The binder covers a stretch of β-strands and loops on an HPF/RaiA family ribosome-associated protein from a Saprospiraceae bacterium. Exposed valine and isoleucine side chains lie among acidic and basic ones here, making a surface that is part greasy and part charged. The structures and binding outcomes below all come from computation, not experiment.

Target: MMTVSIQSVHFDADQKLLNYIESKVQSLSRLLKGHKIHARIVLRLEKVSRIQDKIVEIIVDLPKKTCIAKSINKSFDKALAEALGSLKMQARKHMDKLQNE

Starting binder: NEEEEEIEELLEKFGKKQLEGPPKSEREFNRMAILAVRMARALGKPVRPIGGANREELLKWFKELYPEFKKFMKKKKKQ

Structure prediction before any mutation:
């Protein structure tokens, strides 16, 4: 079972965005092999100049390891895709390691 | 191009301070990370994972990119 919490910092994320993020993050559940896992998603907007960067951070507590992926892009879609891809690689590697111990 | 010029403006504003040492706060970390990611993309380099990276690793990556980006921009402006 996987639960998801989403926090937006410095802005109010609309429900359409929240639903999209939850849907995409649920793809992690296939890697978790029935373990009870919570995924925490942190959304930030950072305006350093004229461009507003979108930051997505995904934090998942696995057995014996917390996996963190953070990505920055000009849209939440792209930042989420990059962060999720990185997190999936980390989680797969760690779950494979646990299976061999 | 316009994104590259914006990176230069950001570097002028924050880059010198960023080179003095590791970021001291989450906000400074995120700003240094944004600059590093933007520079890497402008240079056509792979973007390194920043999730879980400690502040020293981010500073090291930033210091690798910064002089290369400055050289890249000087080369473009000669045209």
């Amino acid at each position: 079972m996987m639960t998801v919490s989403i926090q937006s910092v410095h802005f109010d994320a609309d429900q359409k965005l929240l639903n999209y993020i939850e849907s995409k993050v649920q793809s992690l559940s296939r890697l978790l092999k029935g373990h009870k896992i919570h995924a925490r998603i942190v959304l930030r907007l950072e305006k350093v100049s004229r461009i507003q960067d979108k930051i997505v951070e995904i934090i998942v507590d696995l057995p014996k390891k917390t996996c963190i992926a953070k990505s920055i892009n000009k849209s939440f879609d792209k930042a989420l895709a990059e962060a999720l891809g990185s997190l999936k690689m980390q989680a797969r590697k760690h779950m494979d390691k646990l299976q061999n111990e | 191009n316009e994104e590259e010029e914006e990176i230069e403006e950001l570097l002028e504003k924050f880059g010198k301070k960023q080179l003095e040492g590791p970021p001291k706060s989450e906000r400074e970390f995120n700003r240094m990370a944004i600059l590093a990611v933007r520079m890497a993309r402008a240079l056509g380099k792979p973007v390194r994972p920043i999730g879980g990276a400690n502040r020293e690793e981010l500073l090291k990556w930033f210091k690798e990119l910064y002089p290369e980006f400055k050289k890249f921009m000087k080369k473009k402006k000669k045209q």

At the start, the binder's third helix crosses the strands, with I34 against the target's E46, D53 and I72. Its first helix lies along target residues V48 to I51, and its loop residue I50 rests on the target's K70 and I72. Each trial edits the incumbent, the best design so far, and is compared with it.

## Trial 1: I50V, G52A

I50V with G52A gives a poorer predicted binder. Valine shortens the loop side chain resting on the target's K70 and I72, while alanine restricts a flexible glycine beside target I68. Either could matter, but the variant has no reliable pose to inspect.

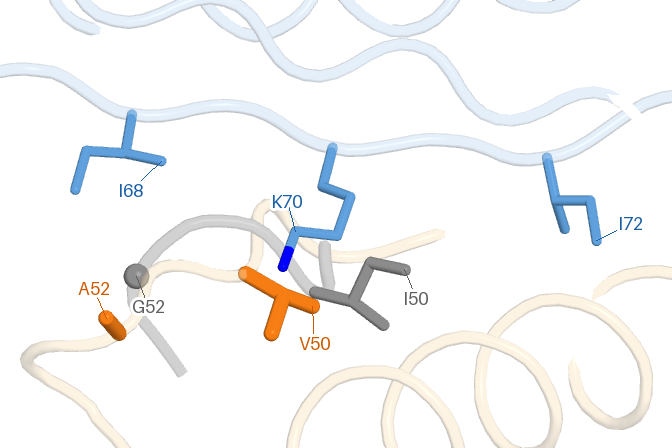
I50V and G52A near target I68, K70 and I72, with old side chains gray, new ones orange and target residues blue. Dashes in these pictures mark polar contacts in a single prediction; a bond that most other predictions lack is treated as absent in the text.

## Trial 2: K78S

K78S is expected to make a stronger binder, and it is carried forward. Neither side chain at this fourth-helix position holds a target contact, so the effect is presumably indirect. Elsewhere, binder L10, N30 and R31 gain packing against target I51, E46 and V48, respectively.

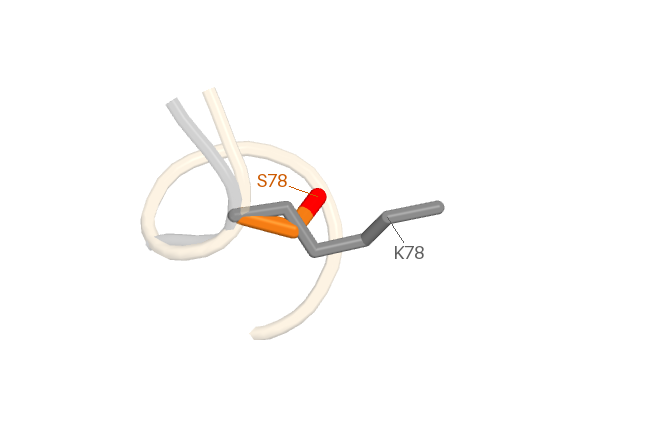
K78S, with the old binder laid onto the new pose and no target residue close enough to draw.

## Trial 3: N1S, K17E

With N1S and K17E, the design is a poorer predicted binder. Neither the binder's first residue nor K17, in its second helix, had a steady target contact. The variant's placement is uncertain, and contacts offer no explanation.

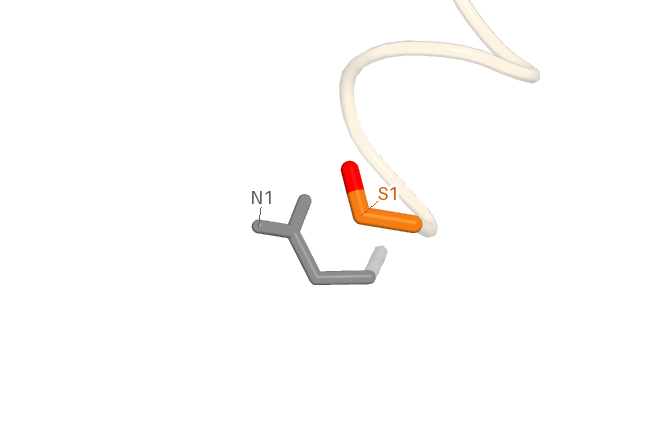
N1S, with no target residue nearby.

## Trial 4: E26Q, R38E, R41N

Together, E26Q, R38E and R41N are expected to make a much weaker binder. These third-helix residues formed salt bridges with target R44, D53 and E82, respectively, and R41 also hydrogen-bonded to the backbone of target I72. No dependable pose emerges, plausibly because two charges vanish and the third now repels its former partner.

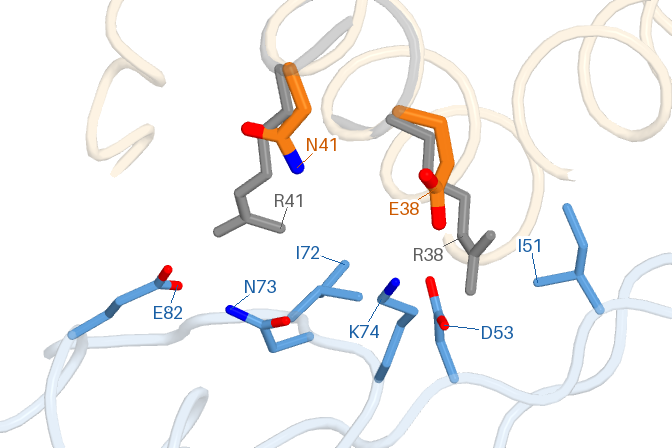
R38E and R41N laid onto the earlier pose, near target I51, D53, I72 and E82.

## Trial 5: K17M, A33F

The K17M and A33F variant is a poorer predicted binder. Binder K17 had no steady contact, while A33, in the third helix, just grazed target I72. A phenyl ring may be too bulky there, though the pose is unresolved and the edits cannot be separated.

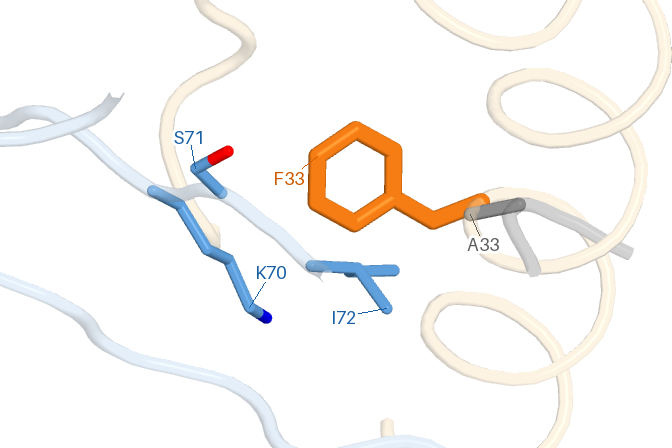
A33F beside target K70, S71 and I72.

## Trial 6: E6K, E9Q, E26M

E6K, E9Q and E26M produce a far poorer predicted binder. In the first helix, E6 and E9 both paired with target R50, and E6 also gripped target I51; binder E26 paired with target R44. Removing three acids that face arginines, and making one positive, may explain why no convincing pose remains.

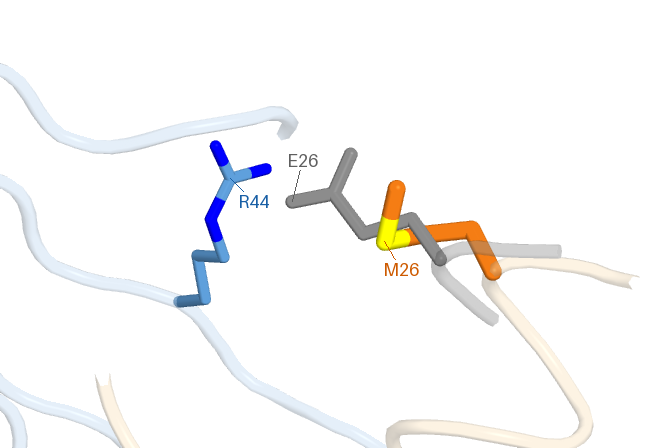
E26M laid onto the earlier pose, beside target R44.

## Trial 7: K17E, F29A

A weaker binder is expected from K17E with F29A. Binder F29, in the third helix, only brushed target K70, and K17 had no lasting contact. Losing the ring might disturb the binder's own packing, but without a trustworthy pose that is a guess.

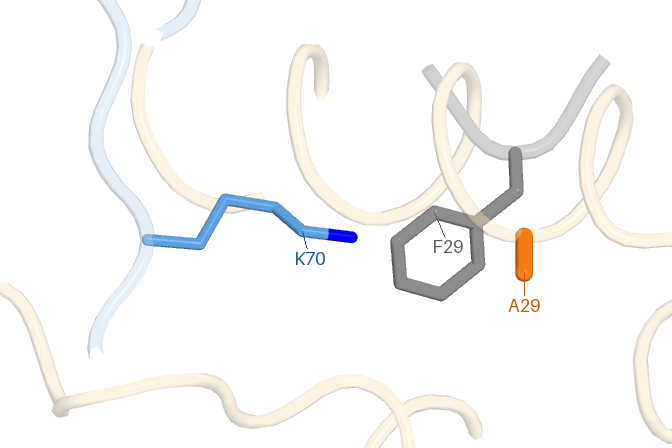
F29A near target K70.

## Trial 8: R27D, F29I

R27D and F29I yield a poorer predicted binder. The old third-helix residues lightly touched target E46 and K70, respectively; neither replacement holds a contact, and aspartate may be repelled by E46. The pose shifts, trading the packing gained in trial 2 for new contacts with target S49, R50 and I51.

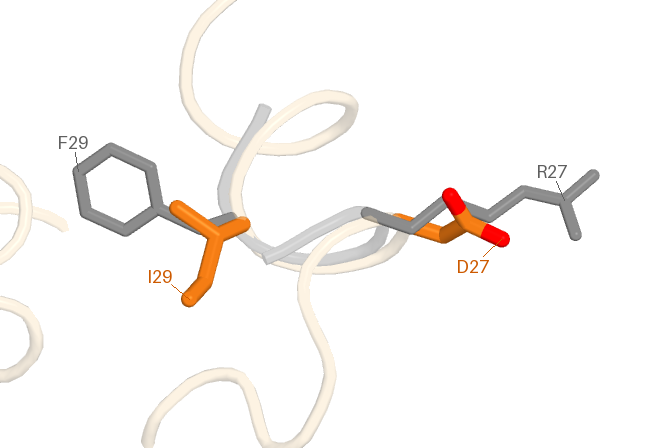
R27D and F29I, with the old binder laid onto the new pose and no target residue in range.

## Trial 9: E3H, I34R

The pair E3H and I34R is expected to give a far weaker binder, with no credible pose. Binder E3 formed a salt bridge with target K74, and I34 nestled among target E46, V48, D53 and I72. Despite the nearby acids, a long, charged arginine may fit this snug site badly, though its effect is not isolated.

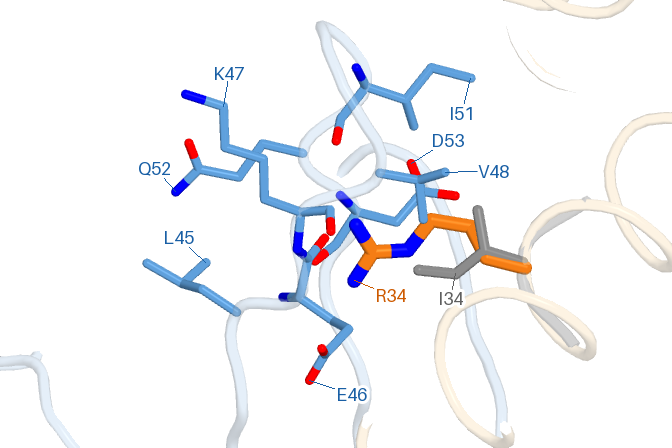
I34R laid onto the earlier pose, near target E46, V48, I51 and D53.

## Trial 10: N1S, L19A

N1S with L19A is a better predicted binder and becomes the incumbent. Neither the chain's tip nor position 19, in the second helix, steadily touches the target before or after, so contacts leave the gain unexplained. N1S also appeared in trial 3, which shows how much an outcome can depend on the accompanying edit.

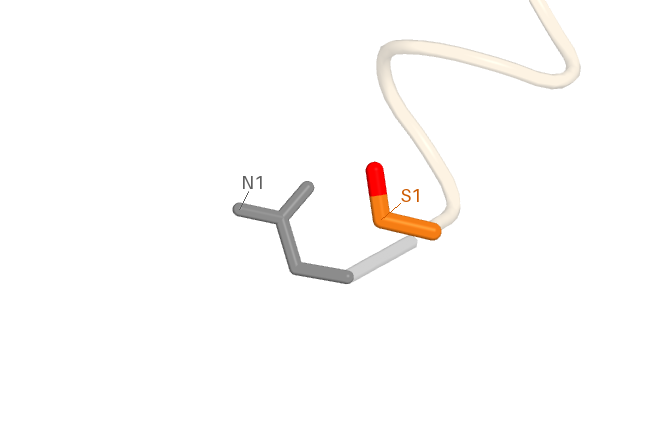
N1S, too far from the target for any of its residues to appear.

## Trial 11: R27Q

On its own, R27Q is expected to make a weaker binder. In this incumbent, R27 forms a salt bridge with target E46, whereas neutral glutamine holds no contact. The bridge from binder E9 to target R50 also goes. Together with trial 8, this suggests that position 27 benefits from a positive charge.

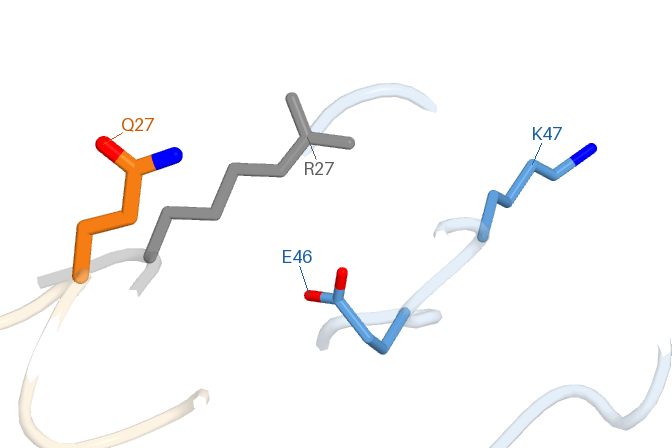
R27Q near target E46 and K47.

## Trial 12: A33K

A33K alone makes a much poorer predicted binder, whose position on the target is uncertain. The alanine sat at the edge of target I72. Lysine brings length and a positive charge close to target K70, so crowding, repulsion or both may be responsible.

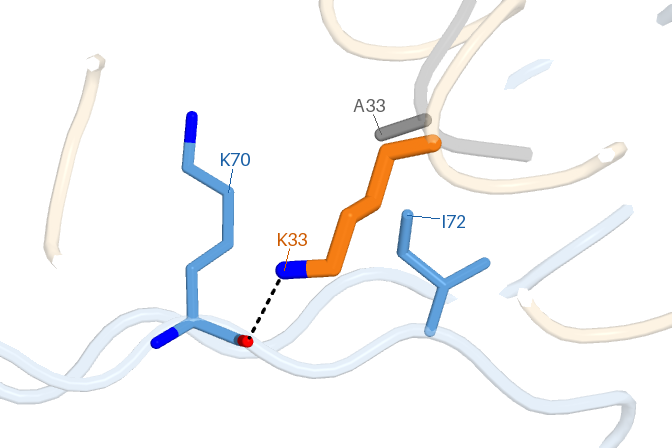
A33K beside target K70 and I72.

## Trial 13: A33V, V37L

Combining A33V and V37L gives a poorer predicted binder. Both third-helix positions skimmed target I72; leucine still does, but valine at 33 holds no contact. Binder R31 also loses a hydrogen bond to the backbone of target K47. The extra bulk adds no packing, consistent with position 33 preferring a small residue.

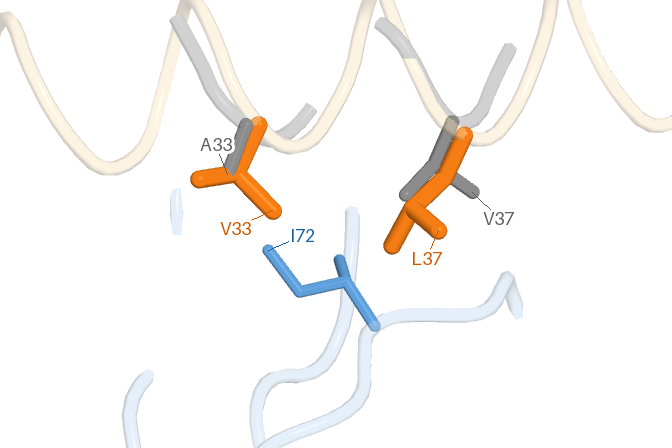
A33V and V37L beside target I72.

## Trial 14: G51A, N54T

The design with G51A and N54T is expected to be a stronger binder, and both loop edits are kept. Glycine made only glancing contact with target I68, A69 and K70, whereas alanine packs against I68 and A69, and binder E9 gains packing on target R50. Position 54 stays clear of the target. The added methyl group is a plausible cause, but it is not tested alone.

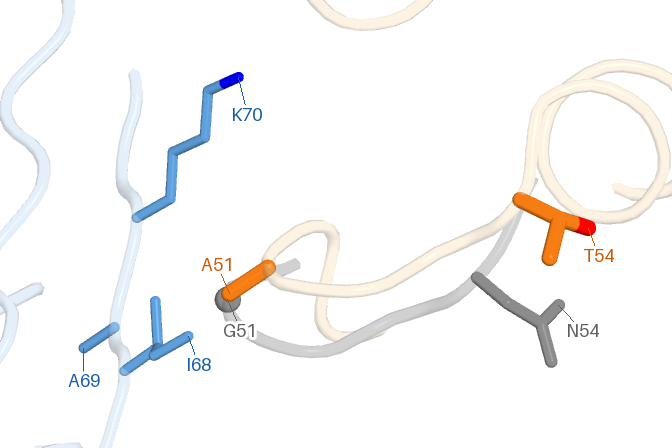
G51A and N54T, with target I68, A69 and K70.

## Trial 15: E4D, Q18M, K60N

E4D, Q18M and K60N give a better predicted binder, which takes over as incumbent. These positions, in the first, second and fourth helices, have no steady target contact before or after, suggesting an indirect effect. Binder E3, I34 and R38 gain packing on target K74, V48 and I51, respectively. Meanwhile, binder E6 loses a bridge to target K74, and E9 loses its hydrogen bond to target S49 and packing on R50.

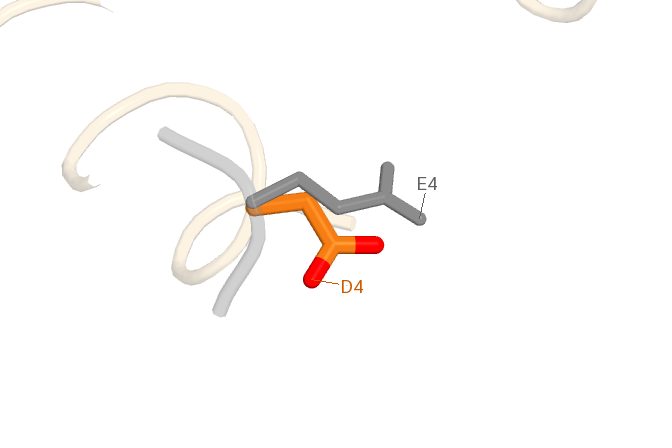
E4D, with no target residue close by.

## Trial 16: E3A, F29L

A much weaker binder is expected with E3A and F29L. Alanine gives up both the salt bridge and the packing that E3 had with target K74, while leucine brushes target K70 as the ring did. Binder L10 and R38 also lose packing on target I51 and K74, respectively. The contacts point toward position 3, though F29L may contribute.

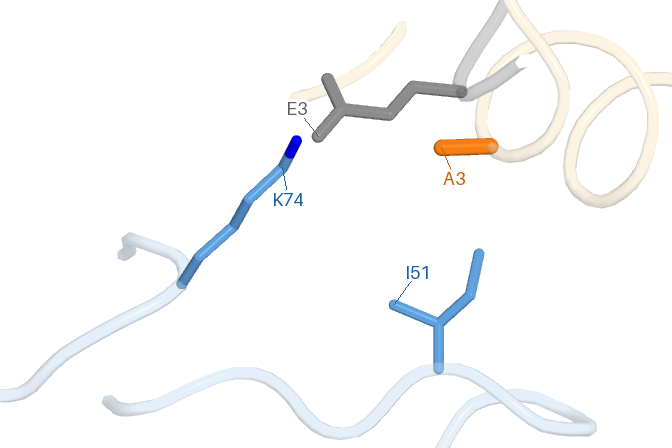
E3A near target I51 and K74.

## Trial 17: E3G, E9P, I50A

E3G, E9P and I50A add up to a far poorer predicted binder, with no reliable pose. They remove the acids paired with target K74 and R50, plus most of the side chain covering target K70 and I72. Glycine and proline also tend to destabilize helices, so several causes are possible.

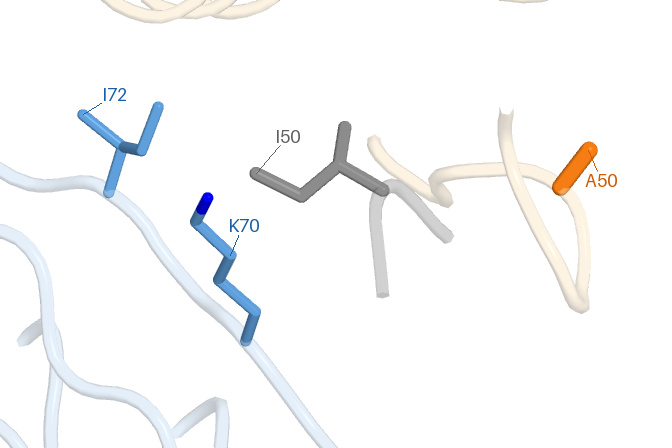
I50A laid onto the earlier pose, near target K70 and I72.

## Trial 18: E3Y, L35V, I50L

With E3Y, L35V and I50L, the design is a comparable predicted binder, and the incumbent stays. Tyrosine loses the salt bridge but still leans on target K74, and leucine at 50 preserves the packing on target K70 and I72. Valine at 35, in the third helix, no longer reaches target V48, and binder R38 now sits near the like charge of target K74. Retained packing may make up for the lost bridge, although gains and losses could be cancelling.

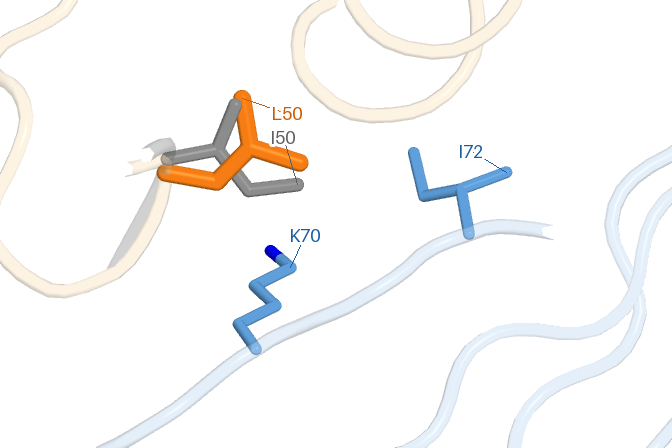
I50L against target K70 and I72.

## Trial 19: I34V

I34V by itself is expected to make a much weaker binder. Isoleucine packed against target E46, V48, D53 and I72, but valine merely grazes target I68, and binder E6 loses its packing on target I51. Just one carbon is removed, suggesting that this central site needs a close fit.

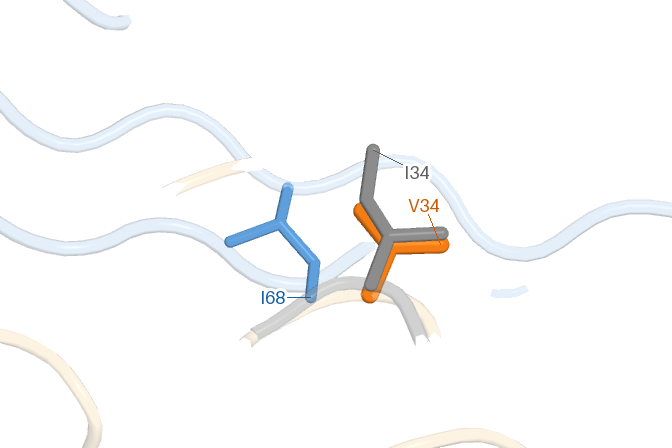
I34V near target I68, with the old binder laid onto the new pose.

## The resulting design

The best design is the one from trial 15, carrying N1S, E4D, Q18M, L19A, G51A, N54T, K60N and K78S. It is a far better predicted binder than the start, with a confidently modelled interface. Of the edited positions, only 51 packs against the target.

Final binder: SEEDEEIEELLEKFGKKMAEGPPKSEREFNRMAILAVRMARALGKPVRPIAGATREELLNWFKELYPEFKKFMKKKKSQ

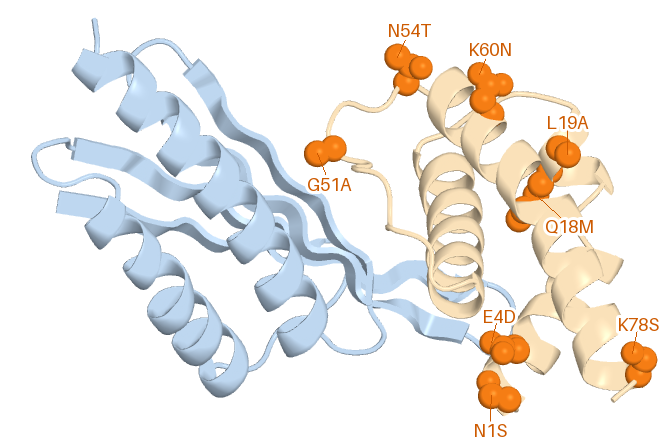
The whole complex, with the target pale blue, the binder pale orange and side chains that differ from the start as orange spheres.

## What this target wants

The predictions favor a closely fitted hydrophobic center, above all isoleucine at binder position 34. Around it, binder L10 and L35 cover target V48, and N30 and R31 pack against target E46. In the binder's loop, isoleucine or perhaps leucine at 50 suits target K70 and I72, with alanine at 51 against target I68 and A69.

They also favor complementary charges around that center. Binder E6 and E9 face target R50, and E26 faces target R44, while binder R27, R38 and R41 meet target E46, D53 and E82, respectively. Of these, only R27 is tested alone. Binder position 3 appears to need a side chain that packs on target K74, such as glutamate or possibly tyrosine.

The changes to avoid, according to the predictions, are shrinking I34, enlarging A33, and stripping or reversing the paired charges. Every variant that replaces binder K17 or F29 also fares worse, though always alongside another edit.